The target is a stress responsive alpha/beta barrel protein: MNKELLHSVLFWLDPALPAEEVENFKGFFEELEKIPTVKKLQFGRAASTGERAVVDNSFTYSMVATFASLEDHDSYQEDDLHHRAIEKYSKYWTKVVVHDMLVI

The starting antibody Fv, with heavy (HC) and light (LC) chains each numbered sequentially: VH: QVQLQQSGPGLVKPSQTLSLTCGISGDSVSTRGRRWNWLRQSPSRGLEWLGRTFYSSSWKNDYAVSMKSRITINPDTSRNQFSLQLNSVTPEDTAVYYCARGHPGGPFEFLAPIDVWGRGTLVTVSS VL: QSVLTQPPSASGTPGQRVTISCSGSSSSVNLKFVNWYQQVPGKPPKLLIYYKNERASGVSDRFSGSKSGTSASLAISGLQSEDEADYYCEAWHFSRKQFVFGGGTKLTVL

Modelled complex:
């Protein structure tokens, strides 16, 4: 009945961050995946798939979270863990791009 | 265009309840992503955010810590309005009160900047 | 003490560039998310800048925002007499789950 929602996010971190701080940013995704309505969460670095006009590999991290419904996505956005994770980790990034997809 | 129309009494006696209503045209109080705020402004305290109501799978509120014990903000979906009730007022609550819309501009809905403001209503608390 | 601190006044002459600062005193405030409002006397505030450096719809590109450390700045280039107003910064206080405002800066155009 409800269509799944994929919440796709690209993060650009502050280029002045030391490498260990860039690695520490993984903690953000580790906190987010604890949120009860997150069905699945995957994250990683930009892949070396080559430079083409349609490829944007300039991001530092990408995340995809799967929700069983729009309501589960809303619950995730309002969860106290989400709010605390943003408080702790939002200092790391300079840019974020979000694409939300209803799976057909 | 989105417009906010405030109504309510401009004079309230100490210890009574301050009650204001904000009508919305050009938008819906129940629209996802919107935040419906009340603020006030006085010469002594400047601009103060009081709280908000919003719909995200259910109706929710955020209230300023200093106001939590006295404030209620409620939507009225049938009239496309939202209200402010502030209990046990004192002369320190004298201010211009604003209702205002927050609309997401950045990556997080809770950070929605306040993009549409009502005209303001002066409420005087006096005997 | 105030969570967000602004100078109480600023001034400039037409055509100049003016900068208004906003300093955060709490670790629960991240000025990456600062909003800026203009208030002309007798009118409600008007959103100028949100999320540090994004201009609201219809706002002149003479207005710009930036952040350095625990301080945010609103810059007004090509100053005009119409820019004479009060300017407020605002940020989300994470631990209190509320917006907080600076005390405002009265800009005079000389």
């Amino acid at each position: 009945m409800n269509k799944e929602l994929l919440h796709s996010v690209l993060f650009w971190l502050d280029p002045a961050l030391p490498a260990e701080e860039v690695e520490n940013f993984k903690g953000f995704f580790e906190e987010l995946e604890k949120i009860p309505t997150v069905k699945k969460l995957q994250f990683g670095r930009a892949a070396s798939t080559g430079e083409r006009a349609v490829v944007d590999n300039s991001f530092t991290y990408s995340m995809v979270a799967t929700f069983a419904s729009l309501e589960d996505h809303d619950s995730y956005q309002e969860d106290d863990l989400h709010h605390r994770a943003i408080e702790k980790y939002s200092k790391y990034w300079t840019k974020v791009v979000v694409h939300d997809m209803l799976v057909i | 265009q989105v417009q906010l129309q405030q109504s309510g009494p401009g004079l309230v006696k100490p210890s009574q309840t301050l009650s204001l209503t904000c009508g919305i045209s050009g938008d819906s109080v129940s629209t996802r992503g919107r935040r419906w705020n009340w603020l006030r402004q006085s010469p002594s305290r400047g601009l103060e955010w009081l709280g908000r109501t919003f719909y995200s799978s259910s109706w929710k509120n955020d209230y300023a810590v200093s106001m939590k014990s006295r404030i209620t903000i409620n939507p009225d979906t049938s009239r496309n309005q939202f209200s402010l009730q502030l209990n046990s007022v004192t002369p320190e609550d004298t201010a211009v009160y604003y209702c205002a819309r927050g609309h997401p501009g950045g990556p997080f809905e809770f950070l929605a900047p306040i993009d549409v403001w009502g005209r303001g209503t002066l409420v005087t608390v006096s005997s | 003490q105030s969570v967000l601190t602004q100078p109480p006044s600023a001034s400039g002459t037409p055509g100049q560039r003016v900068t208004i600062s906003c300093s955060g005193s709490s670790s629960s405030v991240n000025l990456k998310f600062v909003n800026w409002y203009q208030q002309v006397p007798g009118k409600p505030p008007k959103l100028l800048i949100y999320y540090k450096n994004e201009r609201a719809s219809g706002v002149s590109d003479r207005f710009s925002g930036s952040k350095s450390g625990t301080s945010a700045s609103l810059a007004i280039s090509g100053l005009q007499s119409e820019d004479e107003a009060d300017y407020y910064c605002e940020a989300w206080h994470f631990s209190r789950k509320q917006f907080v405002f600076g005390g405002g800066t009265k800009l005079t155009v000389l």

All structures and effects on binding here are a model's predictions, not measurements.

## Mutant 1: LC K32→Q

Carrying LC K32→Q, the complex appears more stable than the starting one. Both K and Q at this CDR-L1 position hydrogen bond to the backbone of target S90 and W93, so the contacts don't explain the gain. Possibly it helps to keep those bonds while shedding a positive charge near target K91. This mutant becomes the reference.

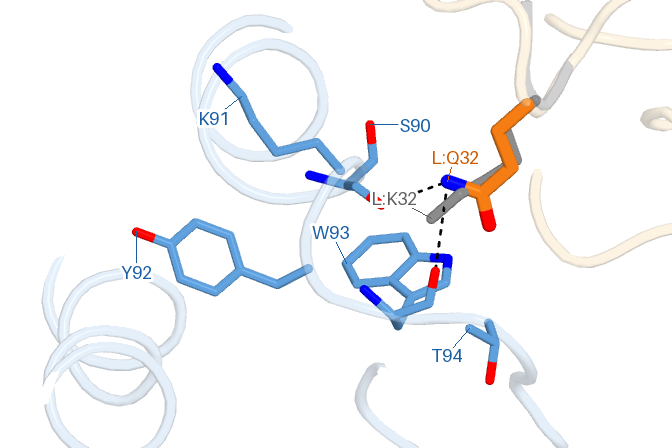
LC K32→Q beside target S90, K91 and W93, with the old side chain in gray, the new one in orange and target residues in blue. Only one of the repeated predictions is pictured each time, with dashes for its possible hydrogen bonds; only those that persist from model to model count as bonds in the text.

## Mutant 2: HC R32→W and HC S57→K

With HC R32→W and S57→K, the binder is expected to bind less tightly. In CDR-H1, R32 packs against target L70 and forms a salt bridge with D74, whereas W rests on D74 and Q77 with no charge to offer. In CDR-H2, K57 still touches target E71 but loses the serine's hydrogen bonds to D74. Stripping this carboxylate of its polar partners is a plausible cause, though the two mutations can't be separated. Neither is kept.

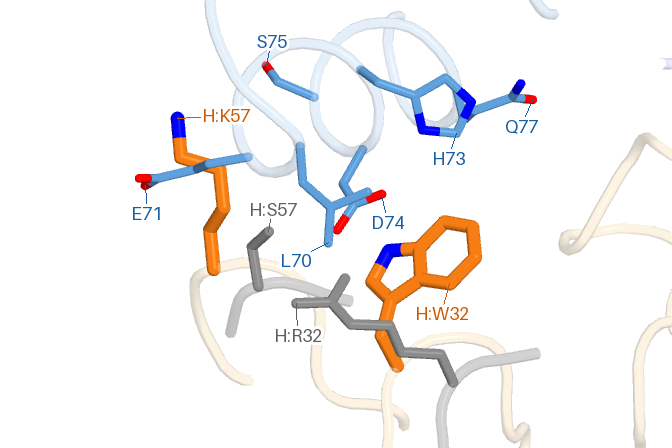
HC R32→W and S57→K near target L70, E71, D74 and Q77.

## Mutant 3: HC G106→S and LC N30→S

Together, HC G106→S and LC N30→S probably improve binding. HC position 106, in CDR-H3, has no lasting contact with the target either way. In CDR-L1, the shorter S30 only grazes target S90, giving up the asparagine's hydrogen bond.

Around it, LC Q32 trades its bond to the target S90 backbone for packing on K91, LC K52 picks up that backbone, and LC Y51 bonds to target W93. The gain may come from this resettling of the light chain, but neither mutation can claim it alone. Both join the reference.

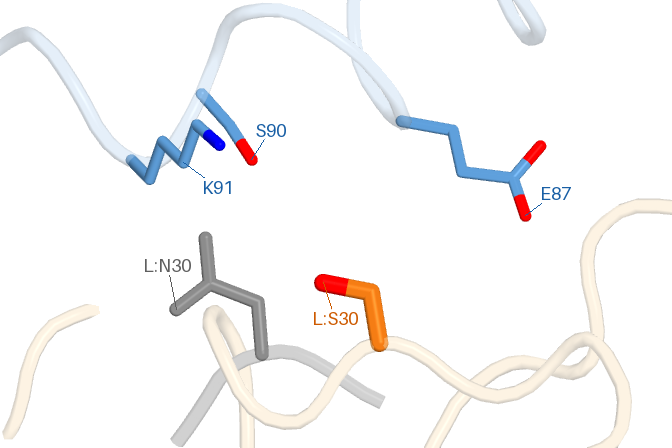
LC N30→S with target E87, S90 and K91.

## Mutant 4: HC S57→D

The HC S57→D mutant should bind about as well as the reference. The serine's hydrogen bonds to target D74 disappear, and the aspartate sits against E71 and S75, close to the like charge of E71. That looks unfavorable, so the contacts don't account for the tie, but it suggests the serine's bonds are dispensable. S57 stays.

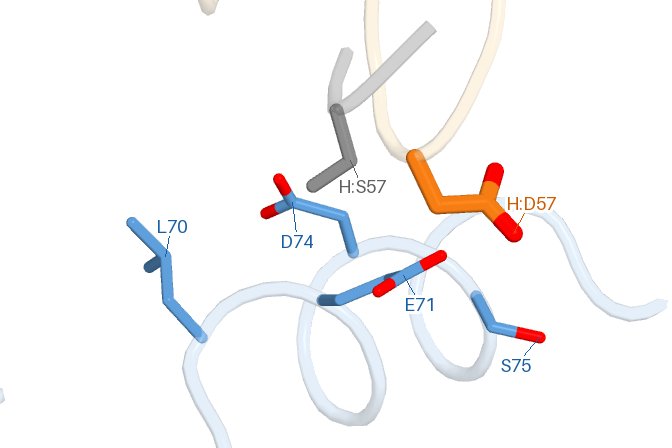
HC S57→D among target E71, D74 and S75.

## Mutant 5: HC F110→H and LC K52→S

Carrying HC F110→H and LC K52→S, the complex appears far less stable than the reference. F110 in CDR-H3 covers target H83 and I86, while the smaller, more polar histidine touches only H83. K52 in CDR-L2 bonds to the backbone of target S90 and W93 and lies against W93, and serine seems too short for any of this. Either loss could matter, and both mutations are dropped.

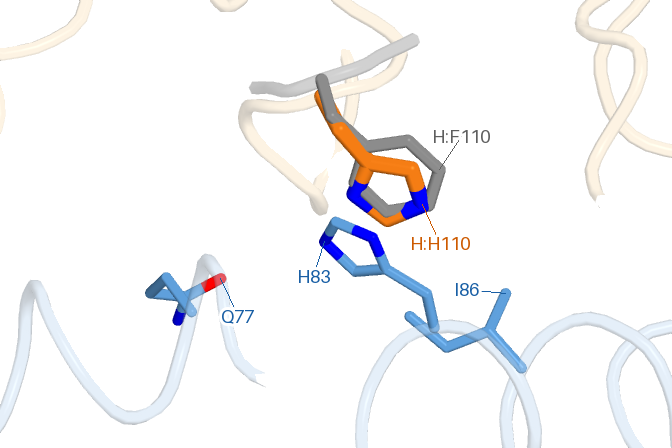
HC F110→H with target Q77, H83 and I86.

## Mutant 6: HC S57→T and HC F110→Y

With HC S57→T and F110→Y, the binder is expected to bind much less tightly. T57 still packs against target E71 and D74, without the hydrogen bonds. Y110 keeps target H83 but loses I86, perhaps because its hydroxyl forces the ring to shift. Since D57 loses the same bonds at no apparent cost, I suspect position 110, although threonine's branching could contribute. The reference stands.

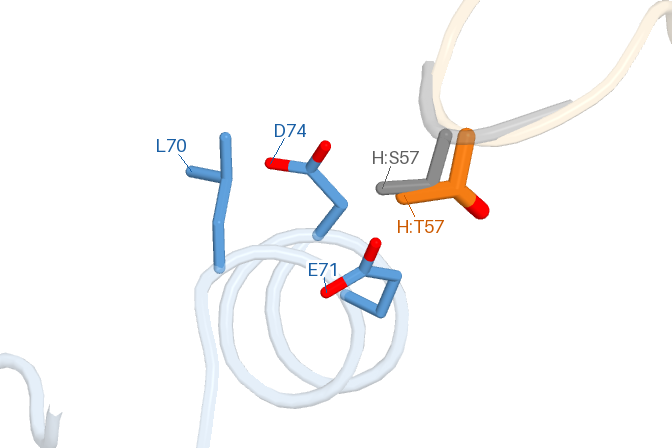
HC S57→T next to target L70, E71 and D74.

## Mutant 7: HC F108→W

HC F108→W probably makes little difference to binding. This CDR-H3 phenylalanine sits on target I86 and W93, and the larger indole also reaches F11, H82 and V96. The mostly hydrophobic patch seems to have room for either ring, but the extra contact brings no predicted benefit, so F108 remains.

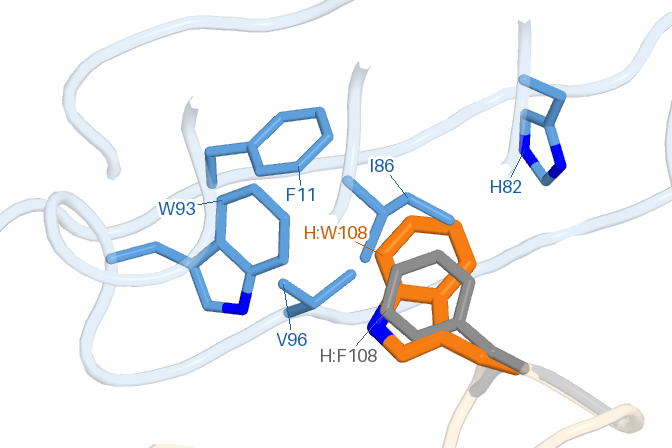
HC F108→W against target F11, H82, I86, W93 and V96.

## Mutant 8: LC Q32→K

The LC Q32→K mutant, which restores the starting residue, should bind far more weakly than the reference. Glutamine now packs against target S90 and K91, while lysine touches only K91, a like charge. Repulsion would fit both this result and mutant 1, and LC K52 may add to the crowding of positive charge. Q32 is retained.

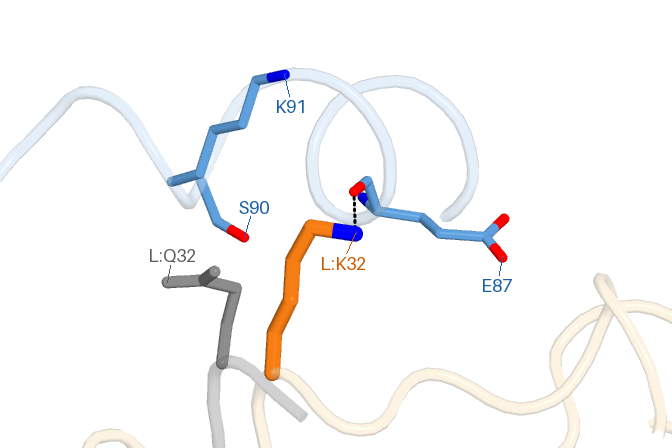
LC Q32→K beside target E87, S90 and K91.

## Mutant 9: LC S28→K and LC K52→Q

Carrying LC S28→K and K52→Q, the complex appears less stable than the reference. Position 28 in CDR-L1 only brushes target E87 as either residue, so the new charge finds no salt bridge. Q52 loses the lysine's hold on target S90 and W93, and LC Q32 comes off target K91. The larger contact change makes position 52 the likelier cause. Neither mutation is carried forward.

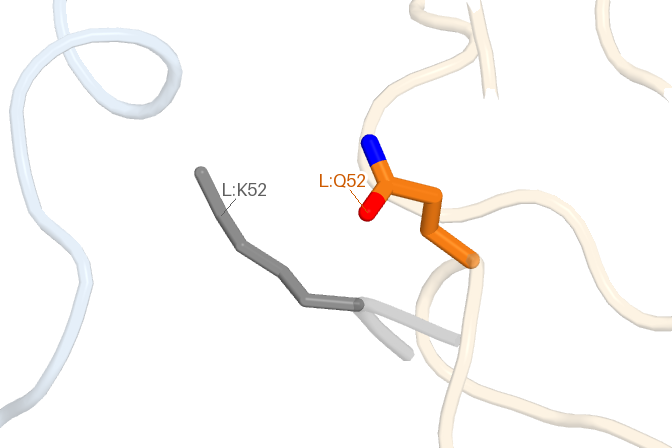
LC K52→Q, with the old binder laid onto the new pose and no target residue close enough to draw.

## Mutant 10: HC F54→K

With HC F54→K, the binder is expected to bind about as tightly. In CDR-H2, a ring lying against target E78 gives way to a salt bridge with it. Elsewhere, HC S56 gains contact with target D74, and LC W92 and K97 with H83. Exposed salt bridges often barely repay the cost of displacing water, which may explain the even trade. F54 stays.

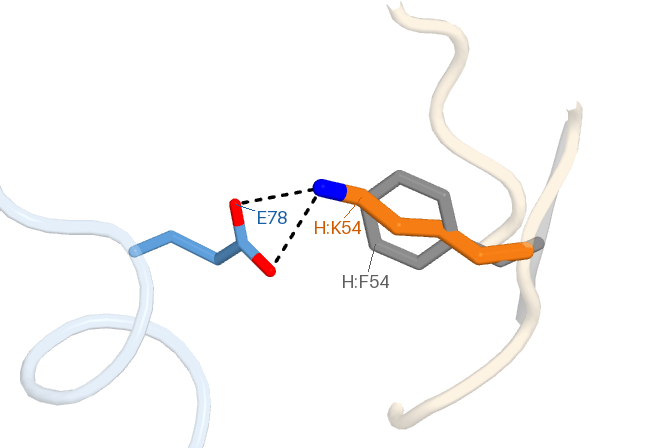
HC F54→K facing target E78.

## Mutant 11: HC F110→P and LC F94→Y

The pair HC F110→P and LC F94→Y probably impairs binding severely. Proline keeps target H83 but loses I86, and it may also distort CDR-H3. In CDR-L3, Y94 leaves target I86, picks up R84 and hydrogen bonds to E87, while still touching H83.

LC S30, Q32 and F33 also gather on target E87, as LC Q32 leaves K91 and LC K52 stops packing on W93. These new contacts apparently can't make up for uncovering target I86 and shifting the light chain. Both mutations are discarded.

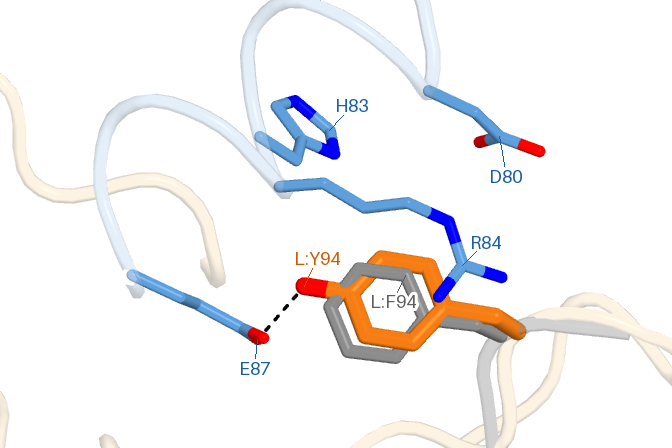
LC F94→Y near target D80, H83, R84 and E87, with the old binder laid onto the new pose.

## Mutant 12: LC K52→R

The LC K52→R mutant should bind less avidly than the reference. Arginine preserves the charge and the hydrogen bonds to the backbone of target S90 and W93, but not the packing against W93. Those bonds alone seem insufficient, and the slimmer lysine may simply fit better. K52 is kept.

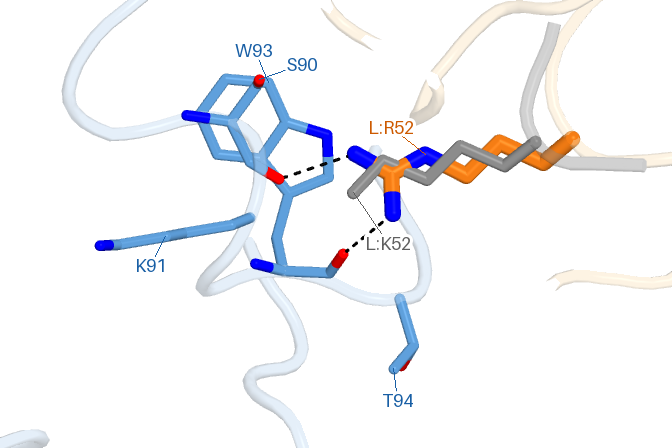
LC K52→R alongside target S90, K91 and W93.

## Mutant 13: HC I114→M

Carrying HC I114→M, the complex appears more stable than the reference. Neither residue at this CDR-H3 position makes a steady contact with the target, so the interface offers no direct explanation. The unbranched methionine might help the loop that presents HC F108 and F110 to settle, but that is a guess. This mutant is the new reference.

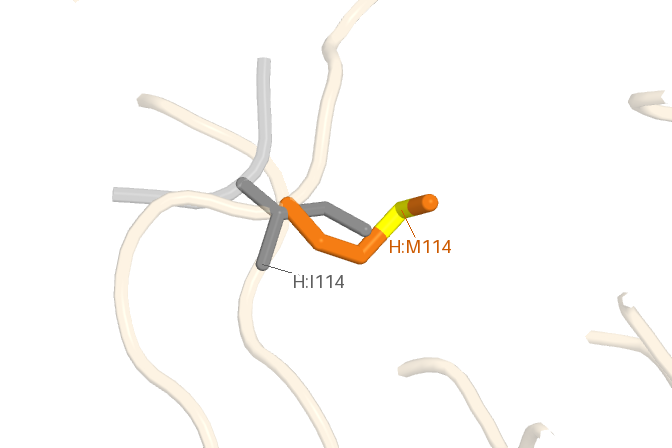
HC I114→M, with no target residue near enough to show.

## Mutant 14: LC K52→F

With LC K52→F, the binder is expected to bind less tightly. Phenylalanine can't donate hydrogen bonds to the backbone of target S90 and W93, and it doesn't settle against W93 either. LC Q32 also loses target K91. Taken with the arginine result, this suggests the site needs both a donor and the right shape. The reference is unchanged.

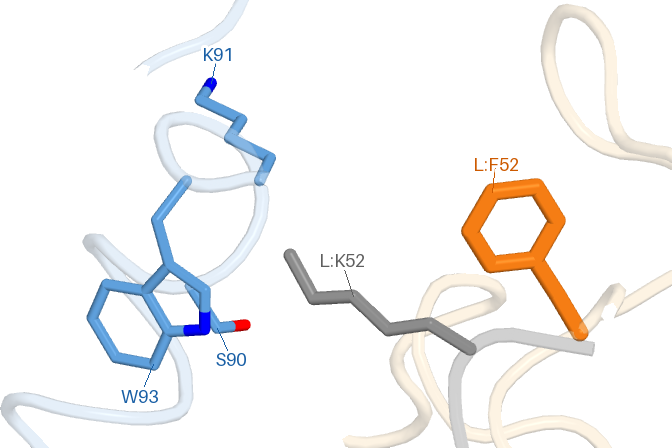
LC K52→F near target S90, K91 and W93.

## Mutant 15: LC F94→L

LC F94→L probably leaves binding about the same. Leucine keeps the ring's contacts with target H83 and E87 and adds R84, so an aromatic seems unnecessary here. LC S30 gains a hydrogen bond to target E87, perhaps offsetting the lost packing of LC Q32 on target K91 and LC K52 on W93. F94 remains.

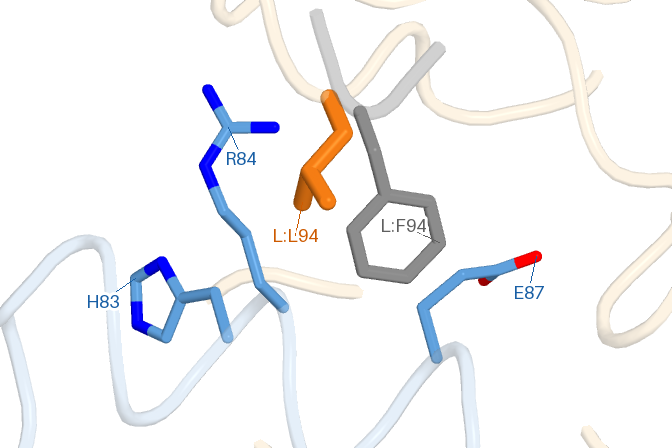
LC F94→L against target H83, R84 and E87.

## Mutant 16: HC S56→G

The HC S56→G mutant should bind much as the reference does. Both residues only skim target D74 and E78 from CDR-H2. HC S57 swaps its hydrogen bond to target D74 for a backbone bond to E78 and packing on D74 and S75, while HC R32 leaves target L70 and HC R35 loses its salt bridge to E78. This acidic edge seems to accept several arrangements. The mutation is not kept.

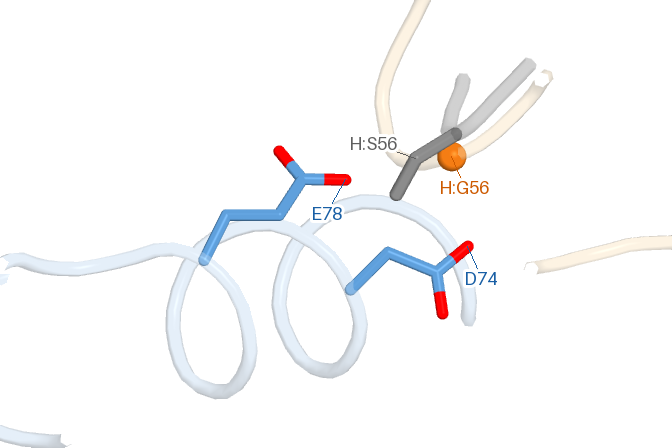
HC S56→G beside target D74 and E78.

## The final design

The best design is mutant 13, which carries HC G106→S and I114→M with LC N30→S and K32→Q. It is predicted to bind far better than the starting Fv, with a confidently modelled interface.

Its sequence: VH: QVQLQQSGPGLVKPSQTLSLTCGISGDSVSTRGRRWNWLRQSPSRGLEWLGRTFYSSSWKNDYAVSMKSRITINPDTSRNQFSLQLNSVTPEDTAVYYCARGHPGSPFEFLAPMDVWGRGTLVTVSS VL: QSVLTQPPSASGTPGQRVTISCSGSSSSVSLQFVNWYQQVPGKPPKLLIYYKNERASGVSDRFSGSKSGTSASLAISGLQSEDEADYYCEAWHFSRKQFVFGGGTKLTVL

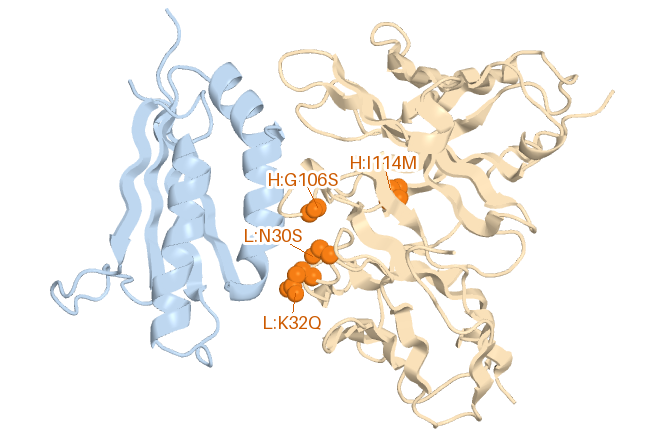
The final complex, with the target in pale blue, the binder in pale orange and side chains that differ from the start as orange spheres.

## What this target wants

The predictions favor hydrophobic cover over target H83, I86 and W93, supplied by HC F108 and F110 with help from LC F33 and F94. HC 108 also accepts tryptophan, and LC 94 leucine. HC 110 is safest as phenylalanine: every replacement loses target I86 and fares far worse, though always alongside another mutation.

Around target S90, K91 and W93, they favor neutral glutamine at LC 32 and lysine at LC 52, with LC Y51 bonding to W93. Avoid lysine at LC 32, and avoid replacing LC K52, even with arginine.

The acidic side pairs target D74 with HC R32, E78 with HC R35, and D80 with LC K97. Keeping HC R32 looks prudent, while HC 54, 56 and 57 each tolerate a substitution without gaining from it. Added contacts or charge pairs don't reliably improve predicted binding, and a residue away from the target, like HC M114, can.